The target was the NAD-dependent protein deacylase from Rhodopirellula baltica.

Target sequence: MNVLILTGAGISAESGIPTFRDANGLWEGHAVEEVATPQGFARNPNLVHEFYNQRRRALLNPEIQPNAAHVALADFEREHLENGRGDFLLVTQNIDNLHQRAGSQNVLAMHGQLLQVRCVYSEEIFDWTGDLSVDTPHPEAPDDDSMRGCLRPNVVWFGEMPIGLTQIEKAATKADLFIAIGTSGVVYPAAGIVAQTPPHCRRIEVNLDDTPASSAFDETIRGAASVEIPKLLNHFSAM

Starting binder sequence: ESERERELRKYFKRAFAYIDKKDYDKLAEFIKSIDDKSAKQYTLMYIAHSGDEKLIEIAEKIR

The two are predicted to dock like this:
């Protein structure tokens, strides 16, 4: 049984991470064009760094922990692979690291990771927990002023290429089970993945509310991911 | 970058050009004209990632 999982902001929200989309637009009324595009970054890099610095600090709050849904997904992956039951891929729209902290191994962070930065020249990626600014030294050339300020958040902005589209396409076309979790308020990528799955694929949506994509699924479960995902995955493990 | 990723980037760049010009009629016409079913779905995913209500509405209408 080949398993494909998609997670959205809803699973992270249950761990206490504010959703980018559910704020009153953006912090202090900033539009997507100002803080989540390459053009906005070029126009006002100080504003963009401060925006992501605040989100990074919020993620690092010790009260932010993986929840039971993250743990259940990691445990299911381990058992599924150890018992030779087929492929497993977890695709997340989220930029936090909670899946990885829960022990998930095959995680595709399609929108990048907030706790990483990328050099705009070399594209080299570094783990990062501090603030970032236009004056931040390059970690491998801290004394080279010409390399100062070359780092950016390793997140996928609007106008940039999402990570792993061919891997997602490959996993979707052979999926026997597709579960979308916490993808409130958006049709894509969930509906796009559903359209790529074979006719025999079992397609399950787990979300607090109906989504614009709900009609594309065979089954819908309404409830908190931290409650419903452990129950759902125990069912598949018992089979 | 694989050949498939270069192909997808071509669709995304063209879609972004219409978005930048705010030519939403041509954006919709372009996406509807994509014969590659997977590329069409990825292009819809691409424009919806913006979070912009107008672009999300367009993506939902074409679906």

Every structure and every verdict on binding below came from prediction, not measurement.

## Candidate 1: Y42F+L44K

Y42F+L44K, both in the binder's third helix, was predicted to improve binding greatly. The starting design could not be placed reliably on the target, but this candidate took up a defined position. Binder F42 lay against target L165, E169 and Q196, while binder K44 rested on target Y188 and hydrogen-bonded to it.

Removing the tyrosine hydroxyl may have made the ring easier to bury, and lysine offered a polar tip that leucine lacked. Because the mutations arrived together, neither could take the credit alone. Both were carried forward.

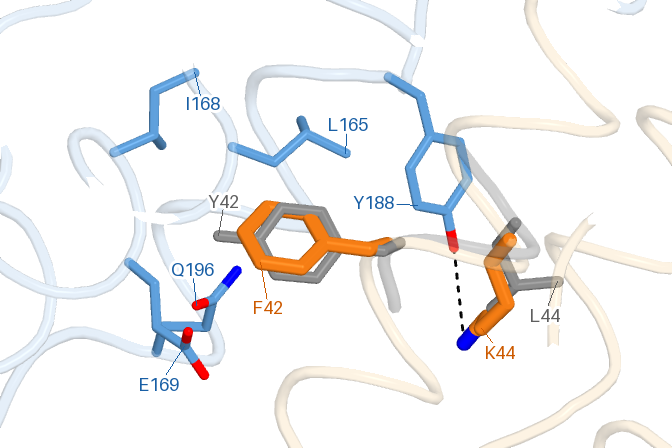
Y42F+L44K beside target L165, I168, E169, Y188 and Q196, with old side chains in gray, new ones in orange and target residues in blue. Here and below, any dashes link polar atoms that lie close in one sampled model; some don't hold up in repeat predictions, and the text doesn't count them.

## Candidate 2: I31V+H49K

I31V+H49K scored about level with the best design so far and was not kept. Binder position 31, in helix 2, had no consistent contact with the target as either residue. In helix 3, K49 preserved the histidine's contacts with target H111 and V156 and added a hydrogen bond to the V156 backbone. The extra bond brought no evident gain, perhaps because it only repaid the cost of taking water away from a charged group.

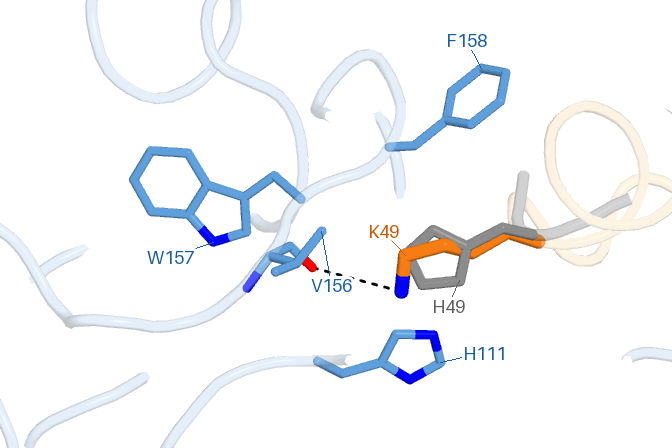
H49K with target H111, V156, W157 and F158.

## Candidate 3: E5N

E5N, in helix 1, was disfavored by the calculation. The binder's glutamate had touched both target M161 and T166, whereas the shorter, neutral asparagine reached only M161. Side-chain length probably mattered here, although the lost charge could also have contributed. E5 stayed.

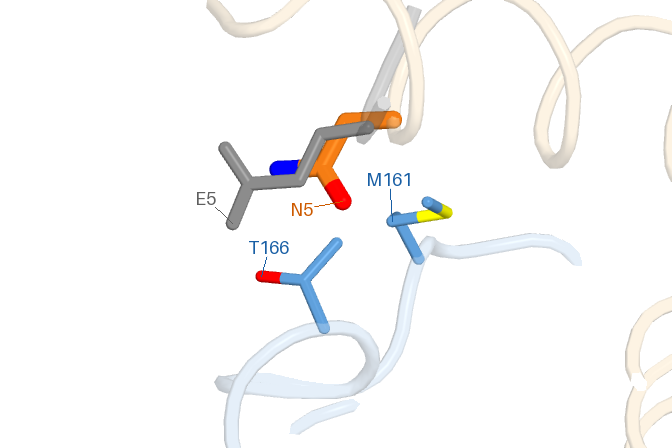
E5N next to target M161 and T166.

## Candidate 4: F16Y

With F16Y, also in helix 1, predicted affinity increased slightly. The ring still lay on target loop residues F158 and G159, and its new hydroxyl formed a hydrogen bond to target Q39. Adding a polar partner without giving up packing plausibly explained the small gain. Binder S38 also acquired a hydrogen bond to target Q196, but that had appeared in the previous two candidates without any improvement. F16Y joined the best design so far.

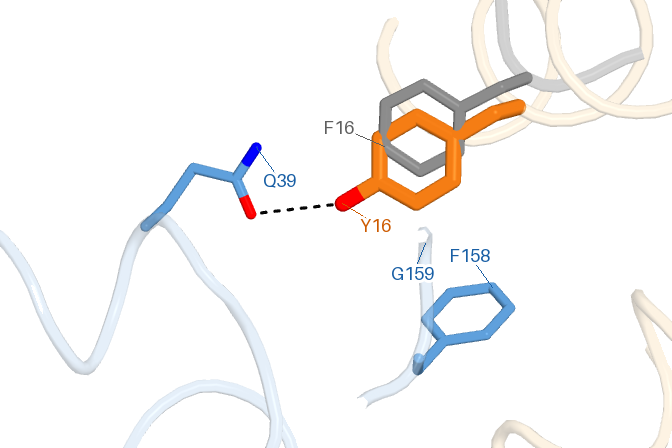
F16Y with target Q39, F158 and G159.

## Candidate 5: Q41E

Q41E, in helix 3, left predicted binding essentially unchanged. Glutamate is close to glutamine in shape, and it sat against the same small target residues, G192 and A195. Elsewhere, binder K37 gained a hydrogen bond to the backbone of target A195, while a few contacts disappeared, including a bond from the backbone of binder S50 to target R21. These shifts may have offset one another, and the mutation was not adopted.

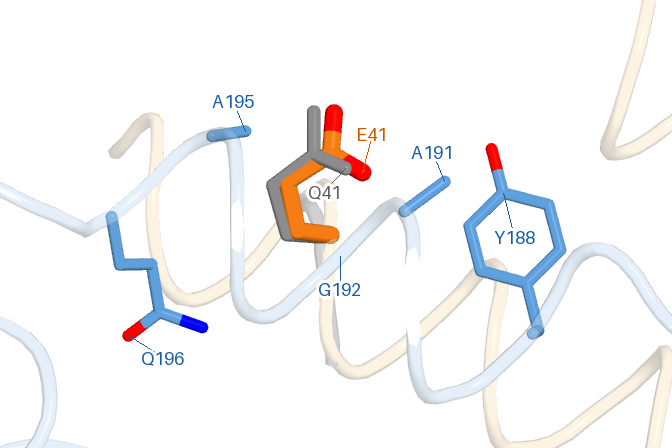
Q41E near target Y188, A191, G192, A195 and Q196.

## Candidate 6: H49F

H49F was predicted to stabilize the complex. From helix 3, the binder's histidine had touched target H111 and V156; phenylalanine held on to both and also reached R21 and F158. A larger, nonpolar ring seemed to suit this partly hydrophobic patch. That reading also fitted candidate 2, in which lysine added a hydrogen bond here without broadening the packing. H49F was carried forward.

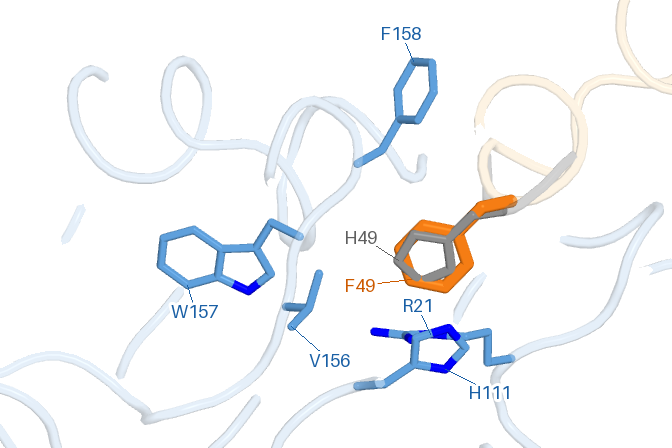
H49F among target R21, H111, V156, W157 and F158.

## Candidate 7: Q41E

Q41E, now made in the design carrying F49, again scored about the same as the best design so far. Binder residue 41 remained against target G192 and A195. As before, binder K37 picked up target A195 and binder R9 lost target M161; this time binder E53 also met target N24. A negative charge at position 41 thus offered no clear advantage in either background, and glutamine was retained.

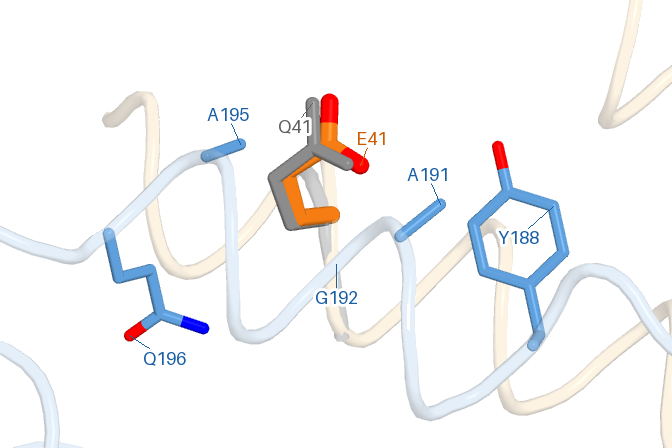
Q41E alongside target Y188, A191, G192, A195 and Q196.

## Candidate 8: G51Q+I56T

The calculation neither favored nor disfavored G51Q+I56T. Binder G51, in a loop, had only grazed target A23 and N24, whereas glutamine lay against target R21 and hydrogen-bonded to it. Position 56, in helix 4, made no lasting target contact before or after. A polar bond must compete with water, and replacing a loop glycine can strain the backbone, either of which might have cancelled the benefit. The pair was set aside.

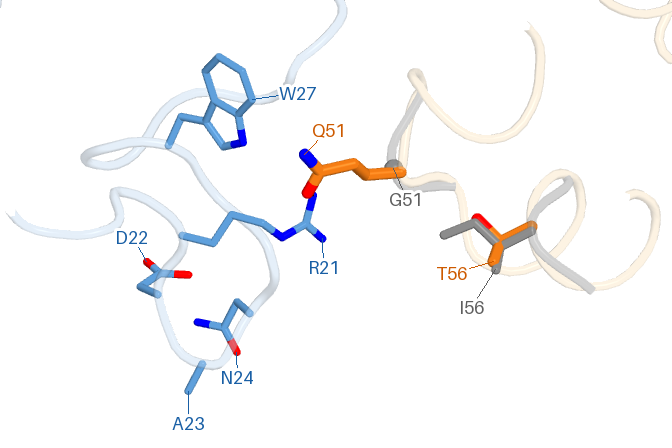
G51Q+I56T with target R21, D22, A23, N24 and W27.

## Candidate 9: R9G+Y16T

R9G+Y16T, both in helix 1, was predicted to impair binding severely. Binder R9 had rested against target M161, which glycine hardly reached. Threonine at position 16 lost both the hydrogen bond to target Q39 and the ring's packing on F158 and G159. Each mutation removed contact surface, and both new residues are relatively poor helix formers, so this candidate could not show how the damage was divided. Neither was kept.

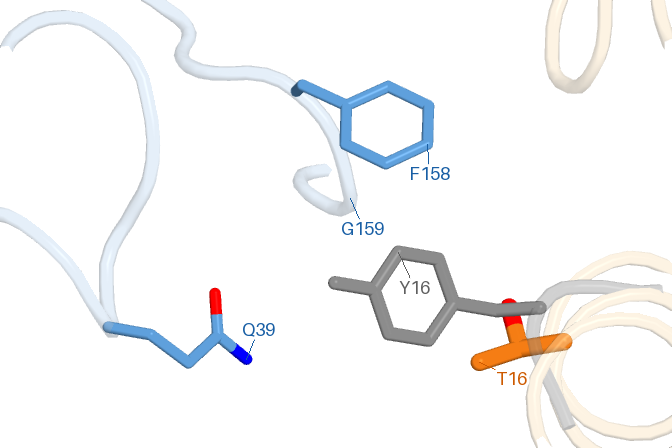
Y16T with target Q39, F158 and G159.

## Candidate 10: R4N+S38L

R4N+S38L scored far below the best design so far and was discarded. Binder R4, in helix 1, had touched target T166 and formed a salt bridge with E169. Binder S38, in helix 3, had hydrogen-bonded to that same glutamate and sat against target Q196.

After the change, the model gave no reliable placement for the binder, so there were no new contacts to interpret. Asparagine lacks arginine's charge, and leucine is bulkier than serine and has no hydroxyl. Depriving target E169 of two polar partners was therefore a plausible cause, though neither mutation was tested alone.

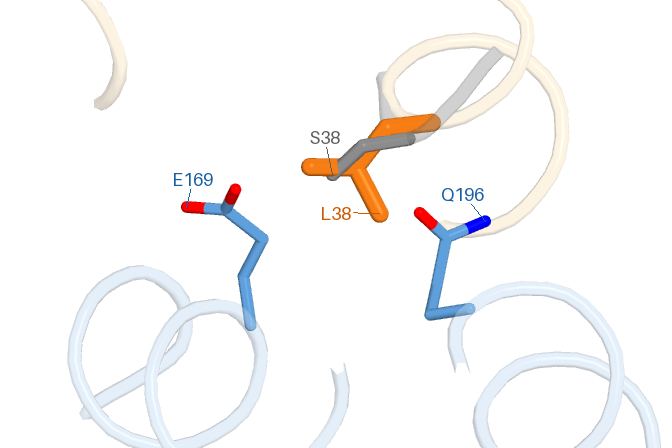
S38L beside target E169 and Q196.

## Candidate 11: R9L

With R9L alone, predicted affinity decreased sharply. Leucine in helix 1 only brushed target M161, where arginine had packed, and new contacts elsewhere, including a salt bridge from binder E1 to target K170, did not compensate. A hydrophobic residue might have seemed a natural partner for methionine, but arginine's reach or charge apparently mattered more. The contacts did not fully explain the size of the drop, since both Q41E candidates lost the same packing at no evident cost. R9 stayed.

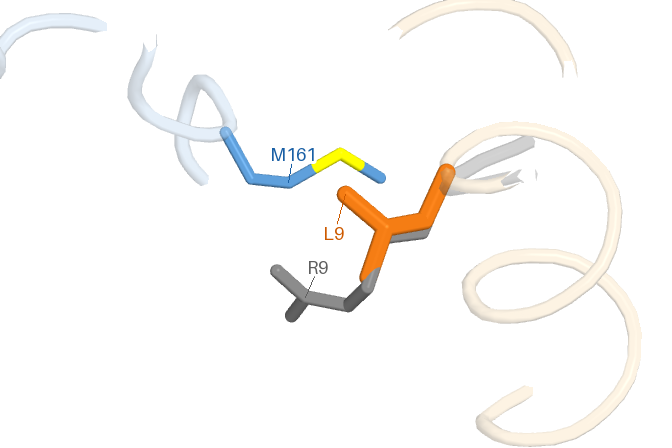
R9L next to target M161.

## Candidate 12: M45I+E60M

M45I+E60M was favored by the calculation. In helix 3, binder M45 had touched target M110, L165, Y188 and P189, while isoleucine sat more narrowly on P189 and G192. In helix 4, M60 kept the glutamate's contact with target V187 and extended to P212. Binder Q41 also gained contact with target Q196, and binder K44 lost its hydrogen bond to target Y188, suggesting that this bond was dispensable.

Replacing a charge with a nonpolar chain beside valine and proline made chemical sense, and isoleucine has less flexibility to lose on binding than methionine. Either could have produced the gain, and both mutations were carried forward.

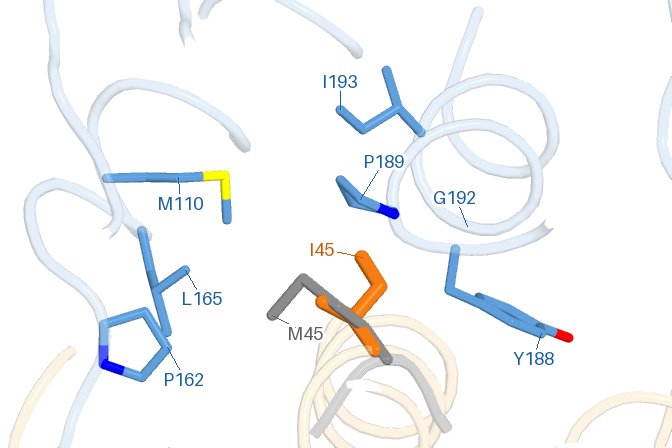
M45I among target M110, L165, Y188, P189 and G192.

## Candidate 13: Q41Y+S50Y

Q41Y+S50Y, both in helix 3, was predicted to destabilize the complex greatly. Binder Q41 had lain against target G192, A195 and Q196, and binder S50 against target F158. With the two tyrosines, no dependable bound arrangement emerged. One or both rings may have been too large for places where the proteins approached closely. The pair was not kept.

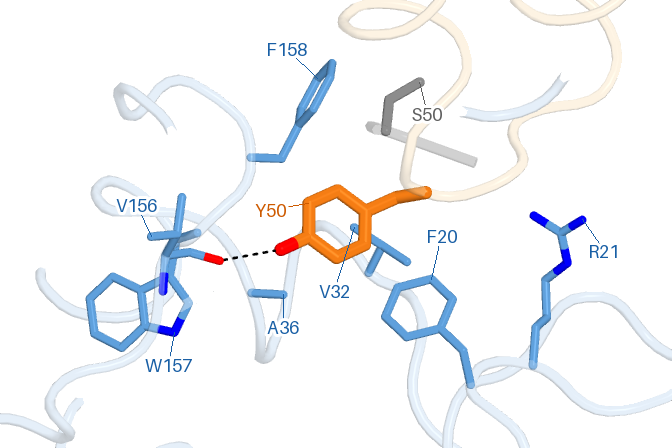
S50Y near target F20, R21, V32, V156, W157 and F158.

## Candidate 14: S38R+F42R

The calculation strongly disfavored S38R+F42R, on neighboring turns of helix 3. Binder S38 had hydrogen-bonded to target E169 and Q196, and binder F42 had nestled among target L165, I168, E169 and Q196. With arginine at both positions, the binder's location became uncertain. Any attraction to E169 was probably outweighed by crowding at position 38, by a charge on the hydrophobic patch under position 42, or by both. Neither mutation was adopted.

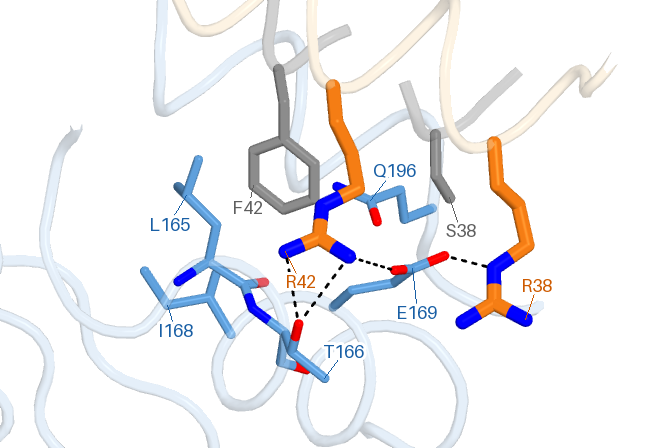
S38R+F42R with target L165, T166, I168, E169 and Q196.

## The resulting design

Candidate 12 was the best design overall. It carried F16Y+Y42F+L44K+M45I+H49F+E60M and scored far above the starting design.

Final binder sequence: ESERERELRKYFKRAYAYIDKKDYDKLAEFIKSIDDKSAKQFTKIYIAFSGDEKLIEIAMKIR

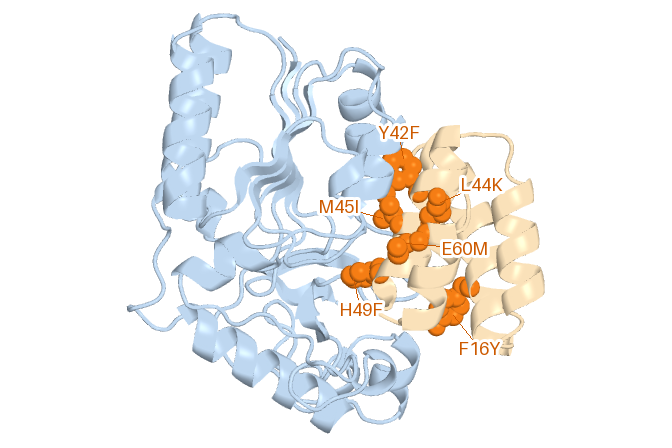
The whole final complex, with the target in pale blue, the binder in pale orange and the side chains that differ from the start as orange spheres.

## What the predictions favored

Binder helices 1 and 3 carried most of the modelled interface, with aromatic rings on the target's hydrophobic patches. The predictions favored phenylalanine at binder position 49, against target H111 and V156 through F158, and slightly preferred tyrosine at 16, within reach of target Q39. Binder F12 and Y46 contacted the target stretch from G159 to L165 but were never varied.

Other preferences emerged only in pairs. Binder F42 near target L165 and I168 was favored together with K44 on target Y188. Likewise, nonpolar I45 on target P189 and G192 was favored together with M60 on target V187 and P212.

Around this core, the predictions favored keeping the binder's long, charged E5 and R9 beside target M161, and its positive R4 and small, polar S38 as partners for target E169. Extra hydrogen bonds from binder positions 49 or 51 brought no evident benefit. The changes to avoid were those that shortened the contacting side chains of helix 1, or that put bulky residues at 38, or at 41 and 50 together, and the pair that also traded the ring at 42 for a charge.